User: How can a small protein grip a surface that mixes aromatic rings, charged side chains and exposed strand backbone? My target is a lipoprotein, and my binder is a 63-residue minibinder.

Target: MARRSLPTAAAFAVGAALLLTACGGGGDDGSKDKTEGAGGGSDKPSASASADPAGPDVSVPKDLNLVFDFSAPSDPKQAGAVDNAANYIRALKHGIVRQDANDPGYRYYSGAQAARYAKTQINAWIDGGWVPTGTDRYFKSDATELSEGKAVLVTFCRNQAKSFSKDIKGGKVHTGKESLDSYQKFSVLMSPPKGGDKIWKAQKIEVQGRVKECRG

Starting binder: MKIYTYSVIGFFFKDGRIIYYAKTFKTDKKLTDEQIEEIKQALVKEFGKEVRVIVEVIEEEEQ

The predicted pose of the binder on its target:
Amino acid sequence: MARRSLPTAAAFAVGAALLLTACGGGGDDGSKDKTEGAGGGSDKPSASASADPAGPDVSVPKDLNLVFDFSAPSDPKQAGAVDNAANYIRALKHGIVRQDANDPGYRYYSGAQAARYAKTQINAWIDGGWVPTGTDRYFKSDATELSEGKAVLVTFCRNQAKSFSKDIKGGKVHTGKESLDSYQKFSVLMSPPKGGDKIWKAQKIEVQGRVKECRG
Amino acid sequence: MKIYTYSVIGFFFKDGRIIYYAKTFKTDKKLTDEQIEEIKQALVKEFGKEVRVIVEVIEEEEQ
Repeated sequence: MARRSLPTAAAFAVGAALLLTACGGGGDDGSKDKTEGAGGGSDKPSASASADPAGPDVSVPKDLNLVFDFSAPSDPKQAGAVDNAANYIRALKHGIVRQDANDPGYRYYSGAQAARYAKTQINAWIDGGWVPTGTDRYFKSDATELSEGKAVLVTFCRNQAKSFSKDIKGGKVHTGKESLDSYQKFSVLMSPPKGGDKIWKAQKIEVQGRVKECRG
Repeated sequence: MKIYTYSVIGFFFKDGRIIYYAKTFKTDKKLTDEQIEEIKQALVKEFGKEVRVIVEVIEEEEQ
């Protein structure tokens, strides 16, 4: 009947998900070292607590070390998009720590599919009875303007090899080994500020797993 | 004609962590239940039978 109805090009095979990062080729150079911070001024020194002061609290407990090893692009629009992509991740983690699928943090920093992604992740942690601990590192950031500046695509790697689930009841930390599953690549489509809004918001997120280029 | 945006989210617990996969795609026809099941089985084949898979329409656009 329709058992072979899915066109292979519809990319229902997870392997095909690797193919369409074609736009992100130019990002490798953006992760320049520390001296760029002098030009940027805001070294995101308290990424977990000092997100947009007009926004909700996105702080996380001290036993969750969120590391954003991002370089600020020289273009202020792209720098803002990169900063707010990091804030979207912080807000998502805050929602997990709060065990609240309706936490205002991620809803402030996102919309559309990215908000649904955040809610789904928070619910998975609630269902497990867990909160995250350890070090969760995001790095190799890149920003690409799309649609003649109507959007910015922010990409970055994640290393979660040293981040673990902790039981809310009893506090047991479930450790495990590093594997290729510890490394993902994120692609976050950021929409520009509009109206009175001063922040870029995540609208769409794709997460590619087992990314060898994201080891480290 | 309508264009549908689908979201596929897969996640599983392994090595003390929750691991996520997320992808979107567009189509000009709603997927049948059988096609949605084929997507879920593809993710099960890739990540194992413990993977939770959510497939849903997240946007509809008129062309």

Model: It has to cover the greasy patches while giving buried polar groups partners. Here the binder's second strand hydrogen-bonds to the backbone of target V207, and its sheet lies against the helix carrying target Y117 and T120. All structures and outcomes here are computed, not measured.

User: For the first round, is this binder improved by L43F?

Model: It appears not; predicted binding hardly changes. Neither leucine nor phenylalanine at this helix position keeps a steady hold on the target, so the extra ring probably has little to offer. The starting design remains the current lead.

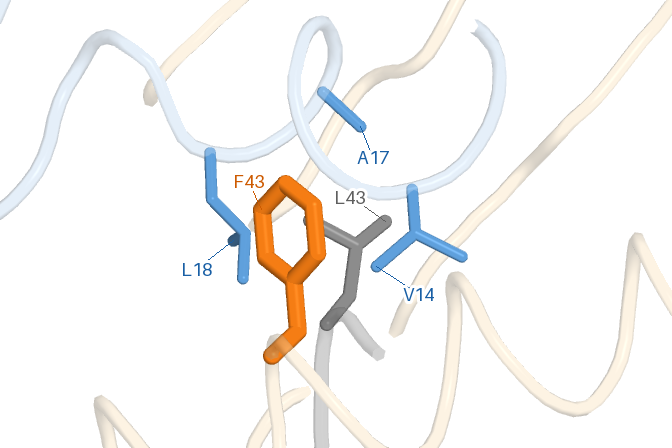
L43F near target V14, A17 and L18, with the old side chain gray, the new one orange and target residues blue, as in all close-ups. Only one of the repeated predictions is pictured each time, with dashes for its possible hydrogen bonds; the text follows the consensus of the predictions, so the two can differ.

User: Does D15T with A22M bind more tightly or more loosely?

Model: Far more loosely, by prediction, so both are dropped. In the lead, loop residue D15 touches target G176, while A22 on the second strand sits against target Y117 and V207. The variant cannot be placed reliably, and neither replacement can be blamed alone.

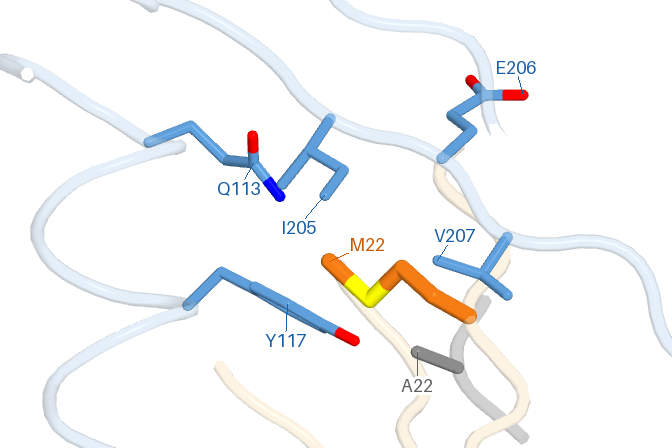
A22M with target Q113, Y117, I205, E206 and V207.

User: Assess whether D15E is likely to gain or lose affinity.

Model: Likely neither, and the lead stays. Glutamate keeps the charge and the contact with target G176, and reaches a hydrogen bond with the backbone of target K177. Exposed bonds compete with water, which may be why it adds nothing.

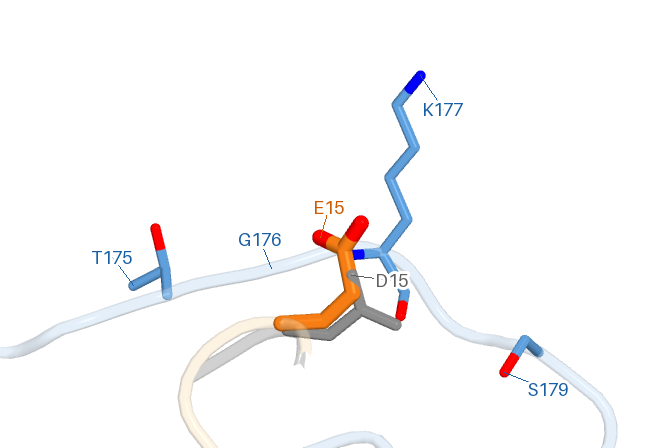
D15E with target T175, G176, K177 and S179.

User: E34S: good idea or bad idea?

Model: Neither, really; modelled binding holds steady, and the lead stands. E34, in the binder's helix, only grazes target R3. Serine has no lasting contact, and although the pose shifts, the charge seems dispensable.

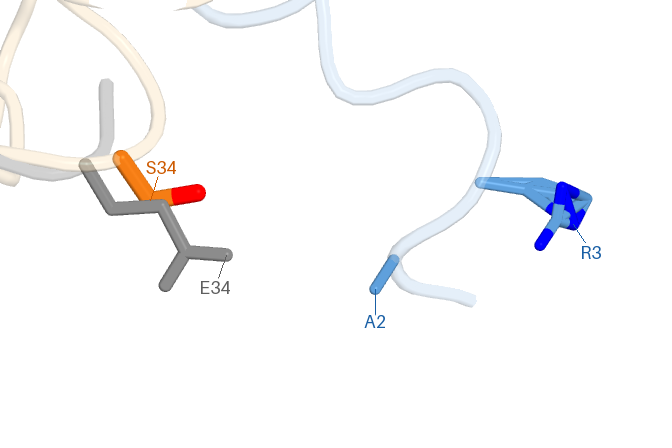
E34S near target A2 and R3.

User: Rate I19M, E38D and E46K together.

Model: Harmful, most likely, so they are discarded. On the second strand, M19 meets target D181 as isoleucine did. In the helix, D38 leaves target L6 and merely brushes target F12, while K46 trades a backbone hydrogen bond with target R210 for contact with target C23. The pose shifts, and binder I18 loses its backbone bond to target Q160. Any of these could contribute.

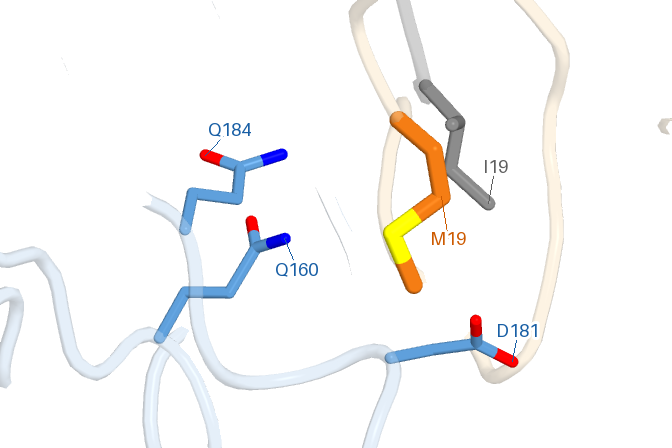
I19M with target Q160, D181 and Q184.

User: Is the binder improved by Y20R with R52M?

Model: It appears not; predicted binding is far worse, and the lead is unchanged. Y20, on the second strand, touched target Q121 and hydrogen-bonded to target W125. R52, on the third, skimmed target D127. No dependable pose emerges. Arginine might be unwelcome near target R158, but R52M also removes a charge.

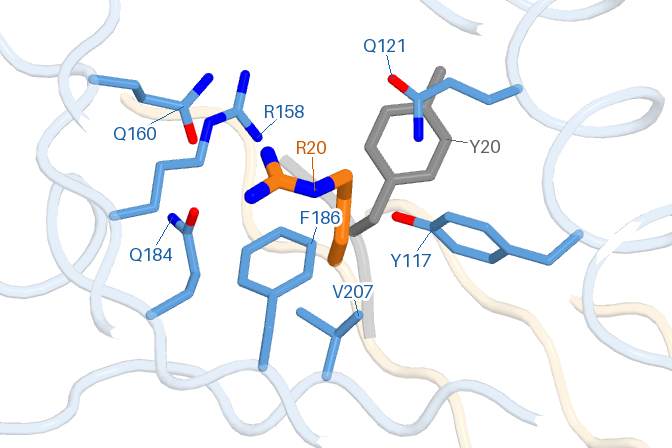
Y20R, overlaid on the earlier pose, with target Y117, Q121, R158, Q160 and Q184.

User: Would Y20P with A22F bind more tightly or more loosely?

Model: More tightly, in the model, and this becomes the current lead. P20 gives up tyrosine's contacts and settles against target Q184 and V207. F22 keeps the backbone bond to target V207 and spreads onto target Q113, I205 and E206. The pose shifts, bringing binder F11 against target Y117 and Q121. A compact proline may let the sheet seat better, though the two replacements share the result.

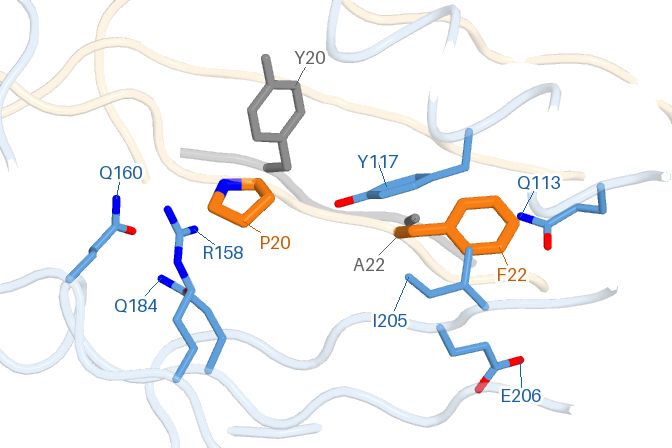
A22F and Y20P with target Q113, Y117, Q160, Q184 and I205.

User: Assess P20R, F25L and I58H as a set.

Model: Likely to lose a great deal of affinity, so none is kept. The variant has no trustworthy pose. Binder F25 had no steady contact and I58 only grazed target R116, whereas P20 nestled against target Q184 and V207. That makes the long, charged arginine the natural suspect, without proving it.

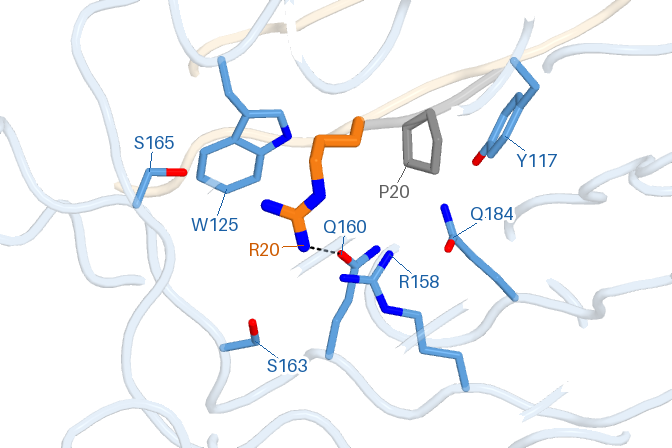
P20R with target Y117, W125, R158, Q160 and Q184.

User: I19L: good idea or bad?

Model: Good idea; predicted affinity rises, and it joins the lead. Leucine rests against target D181 just as isoleucine did, so the contacts do not explain the gain. The pose shifts, and moving the branch away from the backbone may ease the fit.

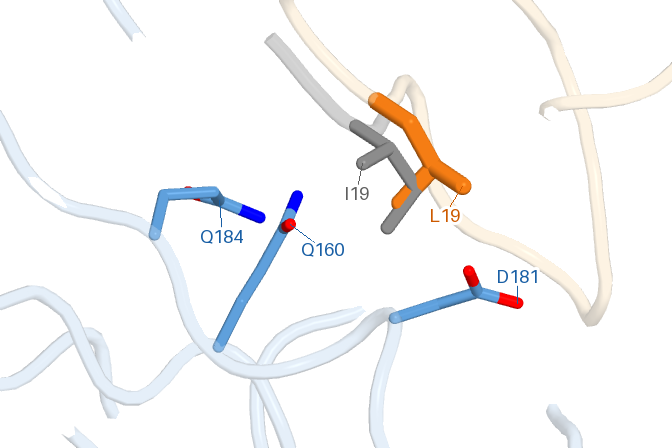
I19L with target Q160, D181 and Q184.

User: Rate L19Y combined with E56D.

Model: Harmful, most likely, and both are set aside. Y19 adds target Q160 to its contact with D181. On the third strand, the shorter D56 preserves the salt bridge to target R116. However, the pose shifts and binder K14 no longer lies snugly against target D181. The ring may crowd that corner, or aspartate may suit the strand less well.

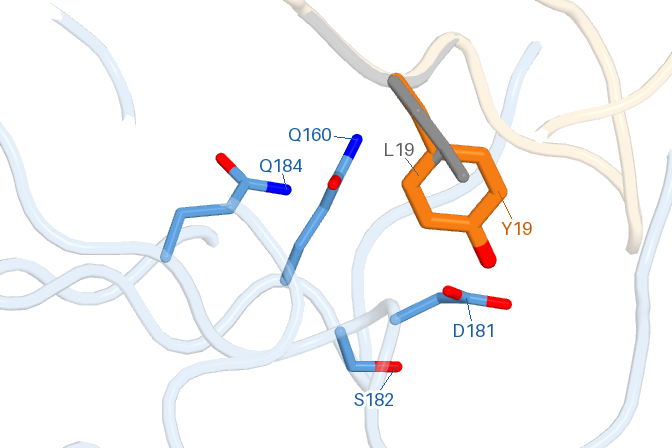
L19Y with target Q160, D181, S182 and Q184.

User: Is the lead improved by F22A, F47Y and R52K?

Model: It appears so, and all are carried forward. A22 gives up target Q113 and I205 but keeps Y117 and the backbone bond to V207. Nearby, binder T24 gains hydrogen bonds to target K204 and E206. In the helix, Y47 touches target G209 instead of R210. K52 retains arginine's contacts with target T120, N123 and A124 and its salt bridge to D127. Alanine may let the strands close up; credit cannot be divided, but the ring at 22 seems unnecessary.

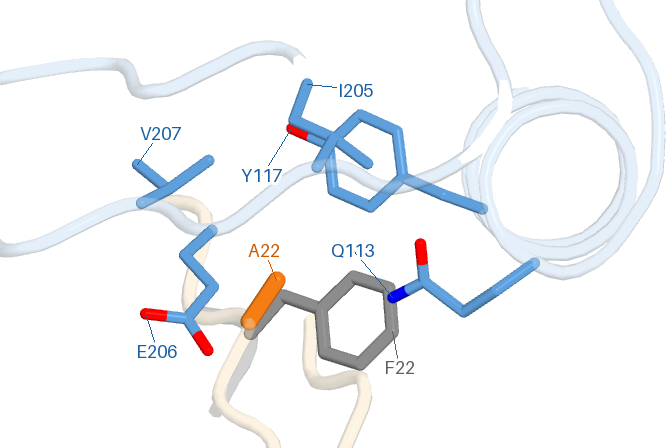
F22A with target Q113, Y117, I205, E206 and V207.

User: Does K14R bind more tightly or more loosely?

Model: Neither; it is expected to bind about as well, so lysine stays. At this first-strand position, both form a salt bridge with target D181 and sit near the like charge of target R210. Arginine loses some packing against D181, suggesting that the charge matters more than the shape.

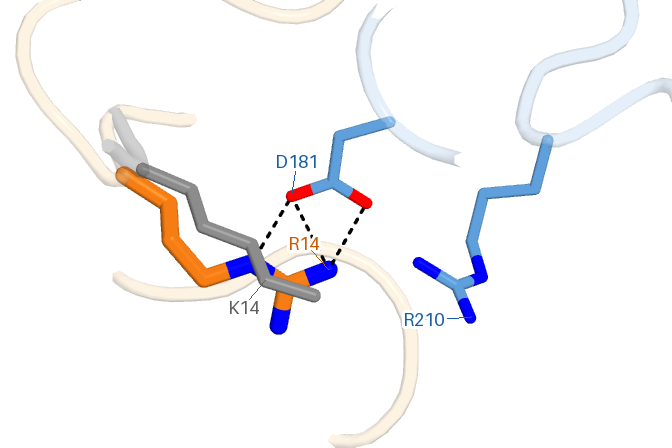
K14R with target D181 and R210.

User: Assess I58L for a gain or loss of affinity.

Model: Likely neither, and isoleucine remains. Both isomers touch target Q113 from the third strand, and this peripheral spot seems indifferent to their branching.

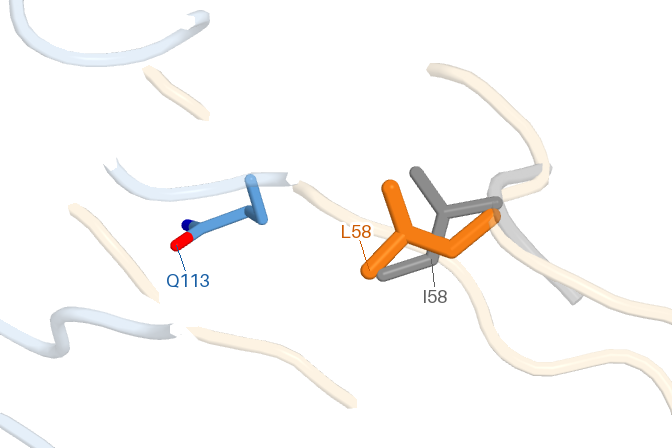
I58L with target Q113.

User: I9V, P20F and V51E: good idea or bad?

Model: Bad idea; predicted binding drops sharply, and the lead holds. On the first strand, the shorter V9 loses target R116. F20 adds target Q121 and R158 to proline's contacts, while binder I18 loses its backbone bond to target Q160. On the third strand, E51 swaps valine's contact with target A124 for W130, putting a charge beside an aromatic surface. Crowding at 20 and that charge are both plausible causes.

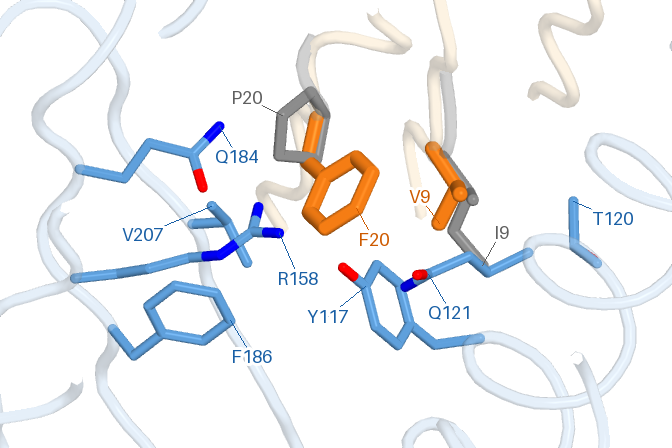
P20F and I9V with target Y117, T120, Q121, R158, Q184 and V207.

User: Rate I18V.

Model: Neutral, most likely, so I18 stays. From the second strand, valine still meets target W125 and W130 and keeps the backbone bond to Q160. Binder I54 slips off target T120 at no evident cost. The smaller hydrophobe seems sufficient.

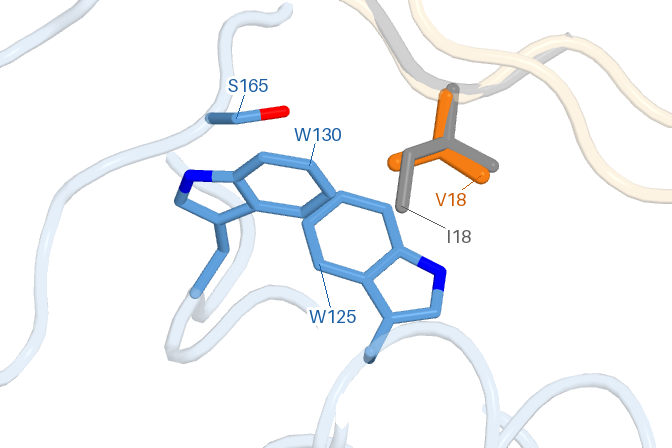
I18V with target W125, W130 and S165.

User: Is the lead improved by F13H, L19F and A22M?

Model: It appears not; modelled binding worsens, and none is adopted. On the first strand, H13 keeps target W130, loses H174 and hydrogen-bonds to S165. F19 reaches target Q160 while binder K14 loses packing against target D181, as happened with tyrosine. M22 extends to target Q113 and I205, but binder T24 lets go of target K204. Bulk may displace useful neighbors, though no single cause is isolated.

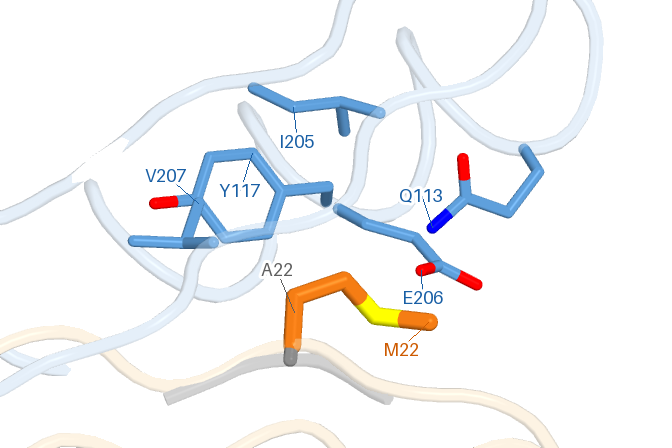
A22M with target Q113, Y117, I205, E206 and V207.

User: Does I9L with F13Q bind more tightly or more loosely?

Model: Neither, by prediction, so the lead is retained. L9 covers target R116, Y117 and T120 as isoleucine did. Q13 loses target H174 but still touches W130, so an aromatic ring there appears optional.

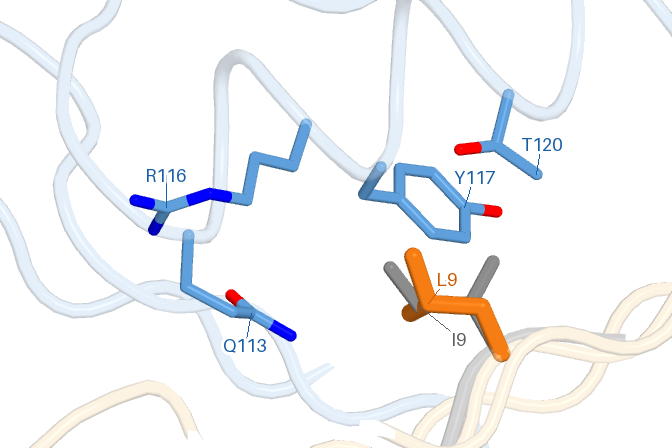
I9L with target Q113, R116, Y117 and T120.

User: Which design is best overall, and what does this target want?

Model: The best carries I19L, Y20P, F47Y and R52K. It is predicted to bind far better than the start, with a confidently modelled interface.

Final binder: MKIYTYSVIGFFFKDGRILPYAKTFKTDKKLTDEQIEEIKQALVKEYGKEVKVIVEVIEEEEQ

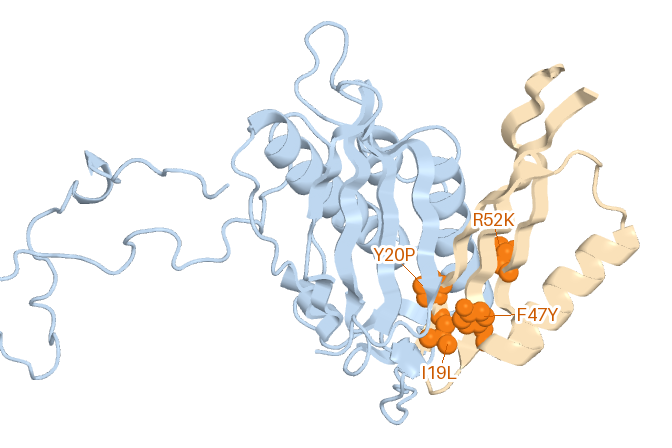
The final complex, with the target pale blue, the binder pale orange and side chains differing from the start as orange spheres.

The predictions favor a binder sheet held by backbone hydrogen bonds, from G16 to target S165, I18 to target Q160 and A22 to target V207. Binder R17 and T24 add polar bonds at either end of the second strand. Hydrophobic side chains cover the target helix and tryptophans: isoleucine or leucine at binder position 9, phenylalanine at 11, and isoleucine or valine at 18. Around them, the favored design has positive charges at 14 and 52 facing target D181 and D127, and an acid at 56 facing target R116.

In the middle, the models favor leucine at 19, proline at 20 and alanine at 22, although phenylalanine at 22 was tolerated. They counsel against aromatics at 19, arginine or phenylalanine at 20, methionine at 22 and glutamate at 51, with the caution that each appeared only alongside other replacements. Here, a side chain that reaches more of the target is not necessarily predicted to bind better.